The starting design is an 87-residue minibinder modelled against a DUF995 domain-containing protein from Mesorhizobium. All structures here are computed, so every effect on binding is a prediction drawn from them and not a measurement.

Starting design: MIIVEAEVPTPDGKDTLKGRVEYDPDTKILTIKITHKGKTKTVTYKLEFDKDNPDYPTTDVEYDKEGLSRLFKIIVQANPDLFKDIL

Target: MWDDMRSLIVLTTSTGLPRPRTNRDRERSWSARLAPLLVICGQLAFSGAAHAANEKTSKPEEATVTVPTAFELQLLYADHTWIWKDGAAYFGKADRPLRAWTSGQDSASVAEGKWLVMNNGKMCMDLAWRSKSYKGKQQRTCYSHRIKGGSIEQRKDPDGEWYGFKRTPEDPSDEYRKFEVGDTKSAQFEETRKLIDSKN

The binder's first helix, fourth strand and nearby loops cover a helical patch formed by target Phe71, Glu72, Leu75 and Leu76. Binder Tyr45, Leu47, Phe49 and Leu71 gather around target Phe71, while binder Ile74, Ile75 and Ala78 lie along the two leucines. Binder Arg70 forms a salt bridge with target Glu72. Each step modifies the template, meaning the best design so far.

The first step puts serine in place of Ala78, a helix residue that rests on target Leu76 and hydrogen-bonds through its backbone to target His80. Predicted binding is stronger, and this becomes the template. Ser78 keeps both contacts and adds a hydrogen bond to the backbone of target Leu75. The hydroxyl probably helps by satisfying a backbone polar group while adding little bulk.

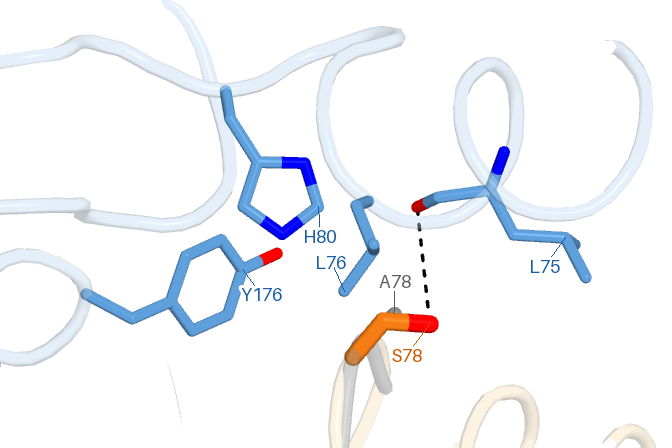
Serine (orange) in place of Ala78 (gray), with target Leu75, Leu76, His80 and Tyr176 in blue. Dashes in these pictures mark polar contacts in a single prediction; the text counts only contacts that most of the models share.

Next comes glutamate in place of Tyr45, whose ring extends from the fourth strand onto target Phe71 and Leu75. The change is predicted to be very damaging and is discarded. Glu45 finds no lasting contact, and binder Ser78 loses its new hydrogen bond. A shorter, charged side chain seems a poor cover for this hydrophobic surface.

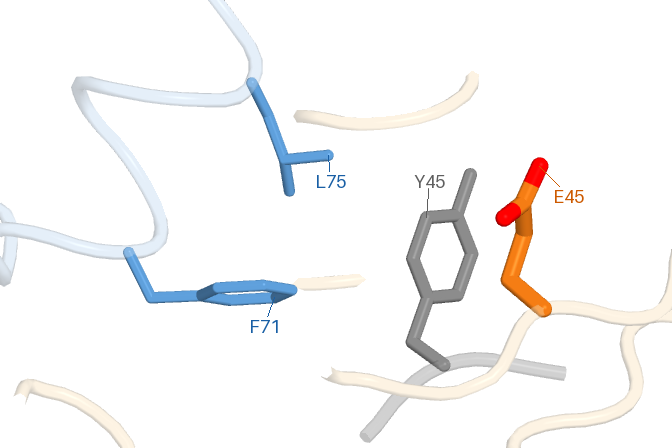
Glutamate in place of Tyr45, with target Phe71 and Leu75.

Isoleucine is then tried in place of Tyr56, a loop residue lying against target Arg96 and Val117 in the template. Predicted binding is about the same, so tyrosine stays. Ile56 touches target Val117 and Met118, and binder Asn53 gains a hydrogen bond to the Val117 backbone. This loop appears able to trade one set of contacts for another.

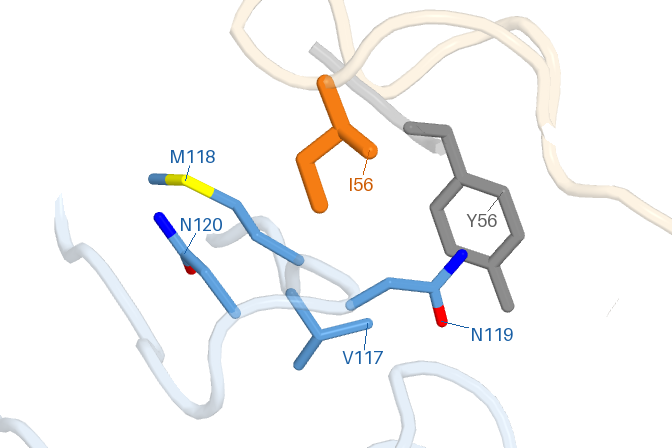
Isoleucine in place of Tyr56, with the old binder laid onto the new pose beside target Val117, Met118 and Asn119.

One step combines isoleucine in place of Leu47, alanine in place of Arg70 and lysine in place of Ser78. On the target, Leu47 touches Phe71, Arg70 engages Glu72 and Ile147, and Ser78 meets Leu75, Leu76 and His80. Predicted binding is far weaker, and the template stands. The variant cannot be placed reliably, so its contacts are unknown. Removing the salt bridge or crowding position 78 could be responsible, but neither is tested alone.

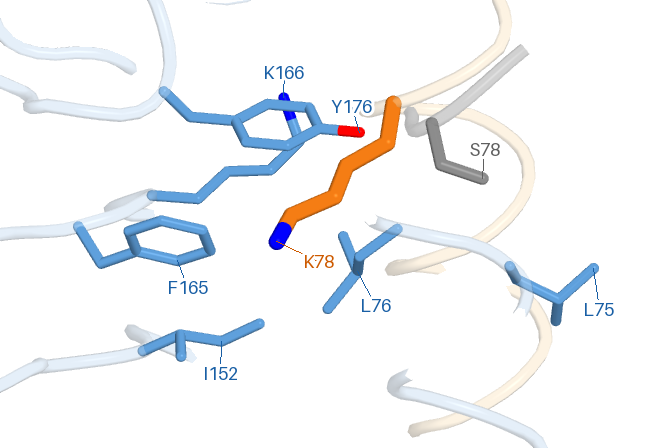
Lysine in place of Ser78, superimposed on the earlier pose near target Leu75, Leu76, Lys166 and Tyr176.

Phenylalanine in place of Thr58 is paired with leucine in place of Ile75. The loop threonine has no stable partner, while the helix isoleucine contacts target Leu75. The pair is predicted to boost binding greatly, and both enter the template. Phe58 only grazes target Asn119, and the new leucine keeps its predecessor's contact. Elsewhere, binder Leu30, Tyr63 and Ser78 gain packing against target Phe71, Thr69 and Tyr176, respectively. The benefit may come from a better overall fit, and cannot be assigned to either change.

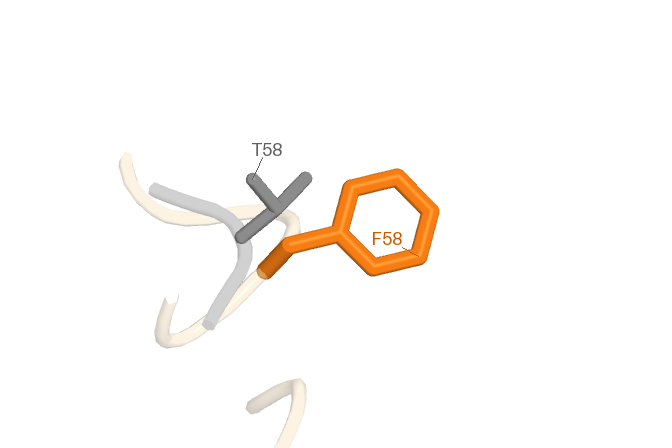
Phenylalanine in place of Thr58, with no target residue near enough to draw.

The following step has lysine in place of Glu48, a loop residue without steady contact, and isoleucine in place of Leu71, which sits against target Phe71 and Glu72. These are predicted to be tolerated without gain and are not kept. Lys48 stays unengaged, and Ile71 holds the same partners. Binder Val61 reaches target Asn119 while binder Tyr63 loses its hydrogen bond to target Glu72, effects that may cancel.

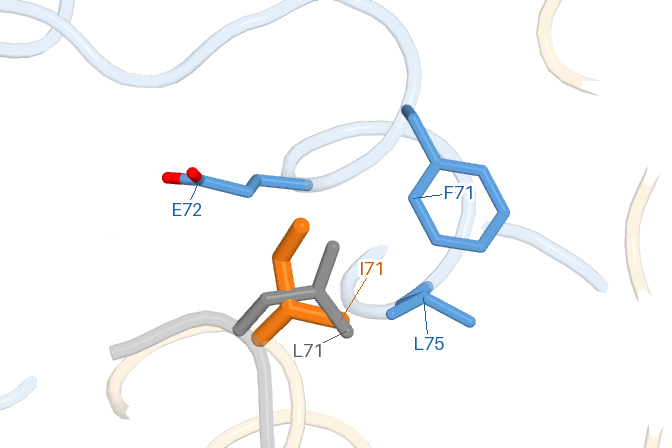
Isoleucine in place of Leu71, with target Phe71, Glu72 and Leu75.

Isoleucine in place of Leu71, the helix residue against target Phe71 and Glu72, is also tried alone. Predicted binding hardly moves, leaving the template as it is. Although the pose shifts, both contacts persist, and the same exchange involving binder Val61 and Tyr63 recurs. Either aliphatic isomer seems to fill this site adequately.

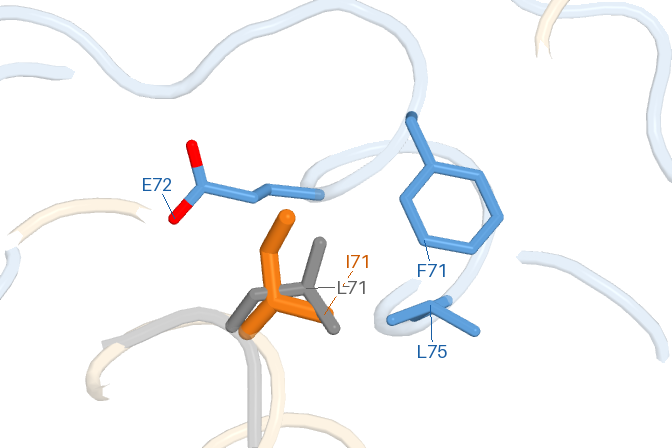
Isoleucine in place of Leu71 near target Phe71, Glu72 and Leu75, with the old binder laid onto the new pose.

Threonine in place of Ile2, on the first strand and without a target partner, then accompanies isoleucine in place of Leu71. The predicted effect is neutral, and neither is adopted. Thr2 makes no lasting contact, and the gains and losses match those of Ile71 alone, suggesting that position 2 matters little to the interface.

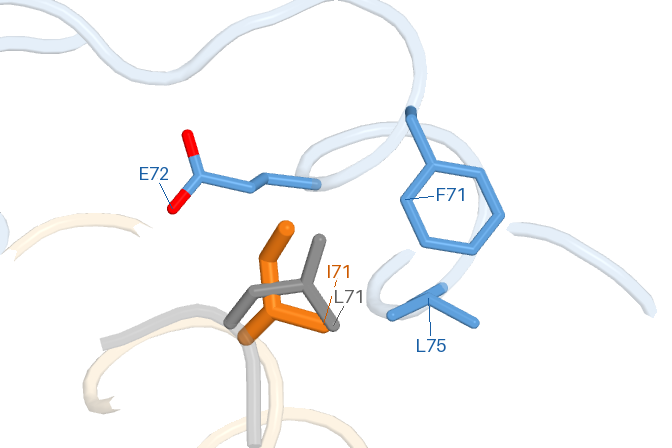
Isoleucine in place of Leu71, beside target Phe71, Glu72 and Leu75.

Two loop changes follow: lysine in place of Pro57, which has no steady contact, and glutamine in place of Asp81, which brushes target Val181. Predicted binding is essentially unchanged, and the template is retained. Gln81 settles against Val181, and Lys57 hydrogen-bonds to target Asn119. That bond uses the binder's backbone, so the lysine's charge probably adds little.

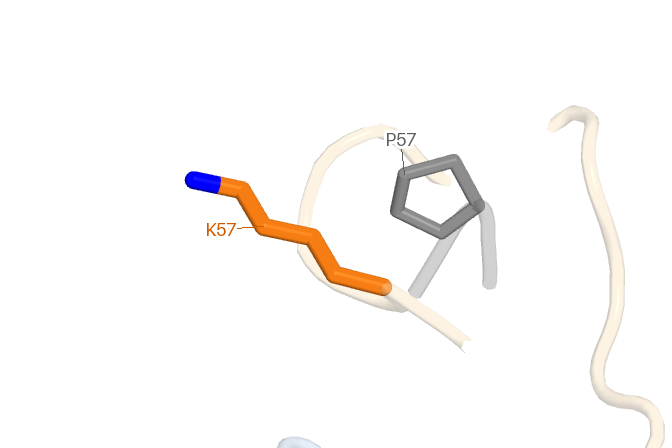
Lysine in place of Pro57, with the old binder laid onto the new pose and no target residue within drawing range.

Another step sets tyrosine in place of Leu47, glutamate in place of Asp52 and leucine in place of Ile74. Leu47 touches target Phe71, Asp52 lies near the like-charged target Asp95, and Ile74 spans target Glu72, Leu75 and Leu76. The set is predicted to diminish binding sharply and is dropped. Tyr47 still meets Phe71 and Glu52 has no partner, but Leu74 retains only Glu72. Lost packing on both target leucines is a plausible cause, although the other changes may contribute.

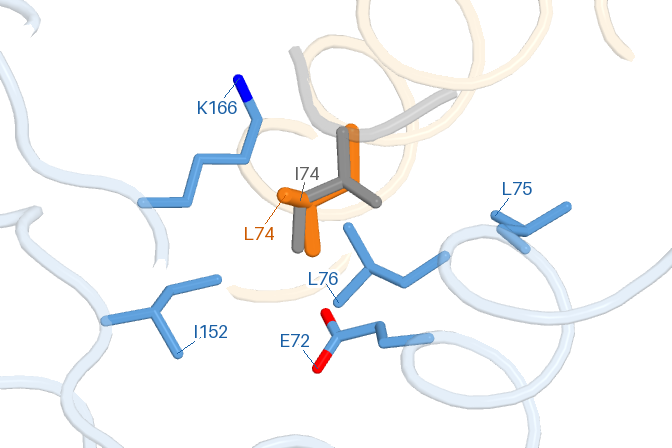
Leucine in place of Ile74, with target Glu72, Leu75, Leu76, Ile152 and Lys166.

Threonine in place of Ile2 returns, now with valine in place of Lys73 in the helix. Neither original residue steadily contacts the target. The pair is predicted to be tolerated but no better, so it is left out. Both new residues also stay clear of the target, which likely explains the indifference.

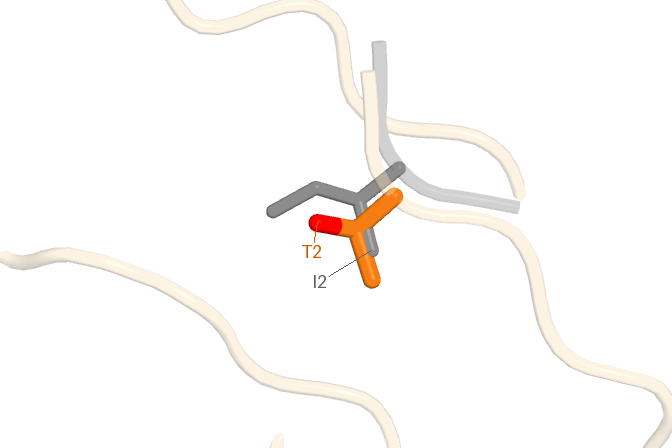
Threonine in place of Ile2, with no target residue close enough to show.

A single change puts arginine in place of Ile74, the helix residue spanning target Glu72, Leu75 and Leu76. Much weaker binding is predicted, and isoleucine stays. In a shifted pose, Arg74 hydrogen-bonds to target Thr66, touches target Ile147 and pairs with Glu72, while binder Arg70 loses its own salt bridge. As with leucine at this position, contact with both target leucines disappears, and the new polar bonds apparently cannot compensate.

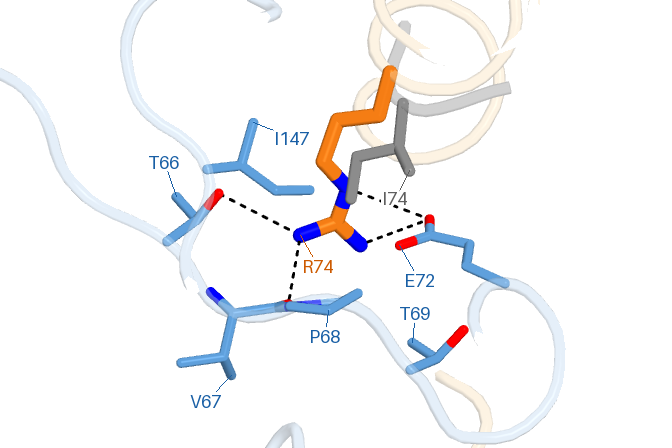
Arginine in place of Ile74 near target Thr66, Glu72 and Ile147, with the old binder laid onto the new pose.

Isoleucine in place of Asn53 comes with phenylalanine in place of Leu71. The loop asparagine hydrogen-bonds to the backbone of target Val117, and the leucine contacts target Phe71 and Glu72. Predicted binding is weaker, so neither is carried forward. Ile53 leans on target Leu116, and the new ring meets target Phe71 and Leu75. Binder Leu30 loses its packing on the target, and binder Gln77 its hydrogen bond to target Lys166. The larger ring may disturb the fit, or the loop may miss its hydrogen bond.

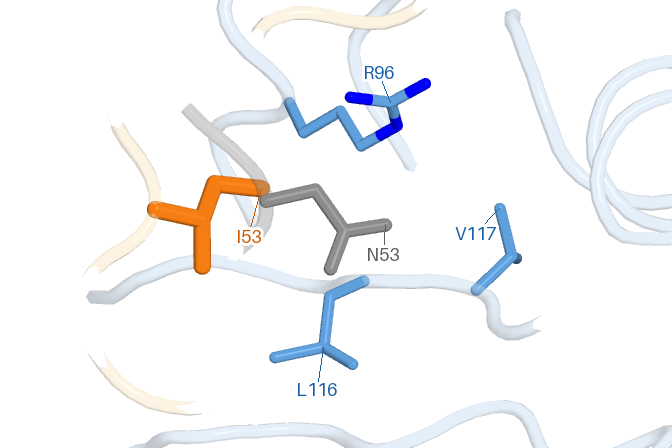
Isoleucine in place of Asn53, with target Arg96, Leu116 and Val117.

Valine in place of Tyr45 is next combined with lysine in place of Ser78. The tyrosine covers target Phe71, and the serine sits among target Leu75, Leu76, His80 and Tyr176. The combination is predicted to be severely damaging and is rejected. No dependable pose emerges. Valine may be too short to replace the ring and lysine too long for the serine's niche, but their effects cannot be separated.

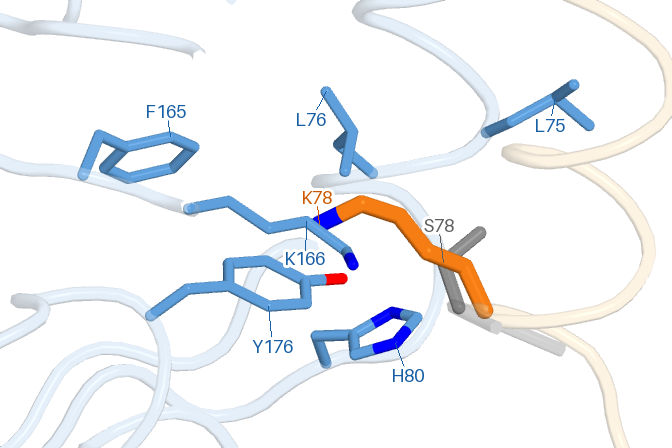
Lysine in place of Ser78, superimposed on the earlier pose beside target Leu75, Leu76, His80 and Tyr176.

Aspartate is tested in place of Gln77, a helix residue that lies against target Lys166 and hydrogen-bonds to it. Predicted binding stays level, and glutamine remains. Asp77 forms a salt bridge with Lys166, but binder Lys73 now also sits near that positive charge. The repulsion may offset the attraction, or the salt bridge may simply be worth no more than the hydrogen bond.

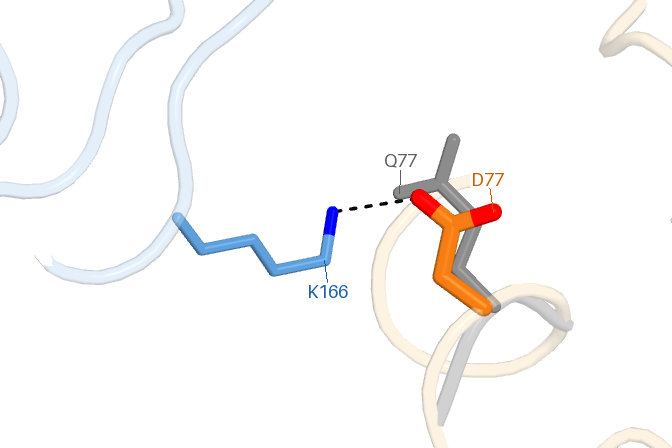
Aspartate in place of Gln77, with target Lys166.

A further step brings asparagine in place of Pro54, lysine in place of Gly67 and isoleucine in place of Leu71. The loop proline has no stable contact, the helix glycine just reaches target Glu72, and the leucine touches target Phe71 and Glu72. Together they are predicted to be advantageous, and all three join the template. Asn54 stays unengaged, Lys67 rests on target Thr69, and Ile71 keeps the leucine's partners. Binder Asn53 gains contacts with target Asp95 and Arg96, while binder Tyr63 gives up its bonds to target Thr69 and Glu72. Since Ile71 alone is neutral, the gain probably involves the other changes, perhaps through a rearranged loop or a positive charge near Glu72.

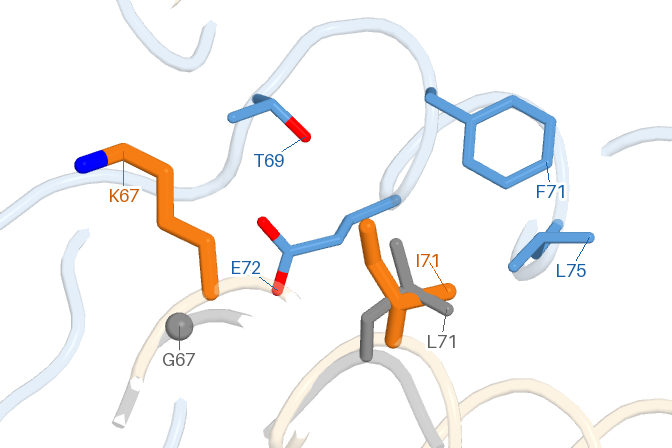
Isoleucine in place of Leu71 and lysine in place of Gly67, with target Thr69, Phe71, Glu72 and Leu75.

Arginine in place of Tyr45, isoleucine in place of Arg70 and asparagine in place of Ser78 are then introduced together. On the target, the old residues engage Phe71, the Glu72 and Ile147 pair, and the niche beside Leu76, respectively. Predicted binding is far weaker, and the template holds. Arg45 still touches Phe71, Ile70 keeps only Ile147, and Asn78 leaves Leu76 while hydrogen-bonding to target Tyr176. Losing the aromatic ring and the Glu72 salt bridge may both matter, as may the loop's lost bonds to target Arg96.

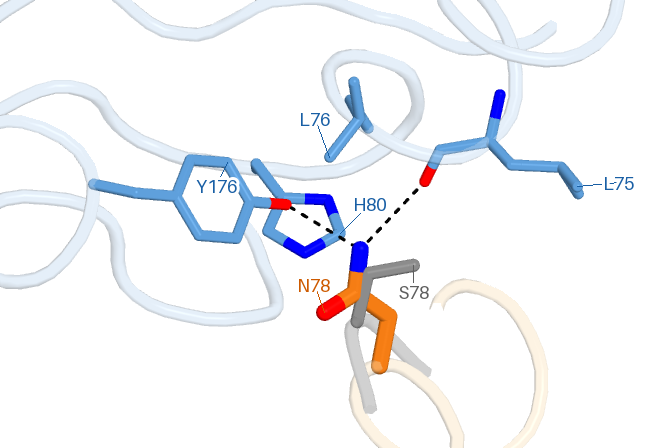
Asparagine in place of Ser78, with target Leu75, Leu76, His80 and Tyr176.

Threonine in place of Pro57, whose backbone now bonds to target Asn119, is tried with aspartate in place of Lys67, which rests on target Thr69. Little difference in binding is predicted, and neither is kept. Thr57 preserves the backbone bond, and Asp67 lies near the like-charged target Glu72, while binder Tyr63 regains contact with Thr69. This tolerance argues against positive charge at position 67 as the main source of the earlier gain.

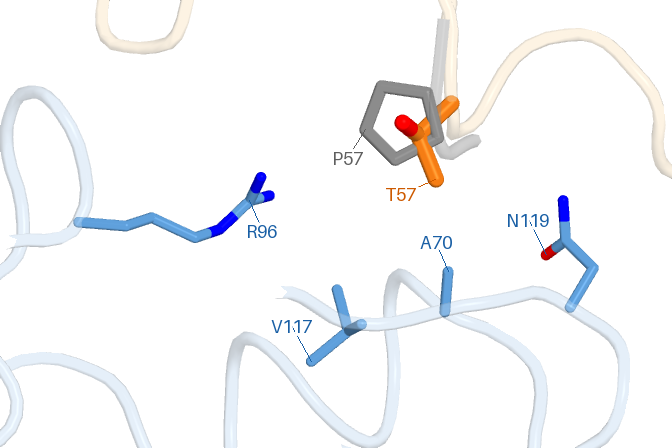
Threonine in place of Pro57, with target Ala70, Arg96, Val117 and Asn119.

The best design carries Asn54, Phe58, Lys67, Ile71, Leu75 and Ser78, and its predicted binding is far stronger than that of the starting design. In its confidently modelled interface, binder Phe58 lies against target Ala70, Phe71 and Gln74, and binder Asp50 and Asp55 form salt bridges with target Arg96.

Final design: MIIVEAEVPTPDGKDTLKGRVEYDPDTKILTIKITHKGKTKTVTYKLEFDKDNNDYPFTDVEYDKEKLSRIFKILVQSNPDLFKDIL

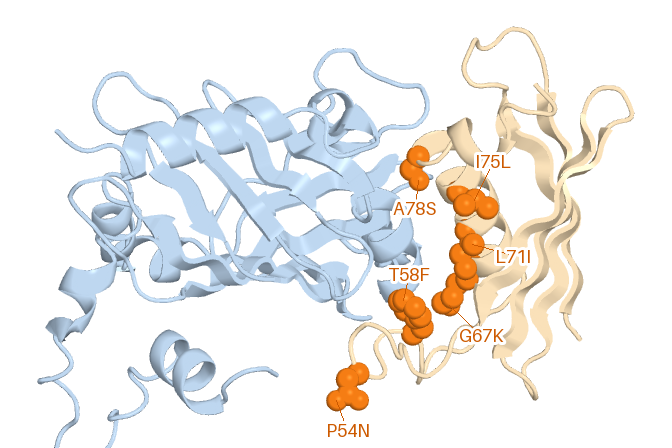
The final complex, with the target in pale blue, the binder in pale orange and side chains that differ from the start as orange spheres.

The predictions favor a binder that covers target Phe71, Leu75 and Leu76 with well-fitted hydrophobic side chains. Single changes support tyrosine at binder position 45, isoleucine at 74, leucine or isoleucine at 71, and a small hydrogen-bonding serine at 78. Phenylalanine at 58 and leucine at 75 are favored as a pair. Arginine at 70, opposite target Glu72, looks worth keeping, although it is only ever replaced alongside other changes. Position 77 accepts glutamine or aspartate opposite target Lys166, and binder positions 2, 48, 56, 57, 73 and 81 tolerate the replacements tried. The clearest things to avoid are charged residues at 45 or 74. On the less direct evidence of combined changes, the predictions also disfavor leucine at 74, phenylalanine at 71 and larger side chains at 78.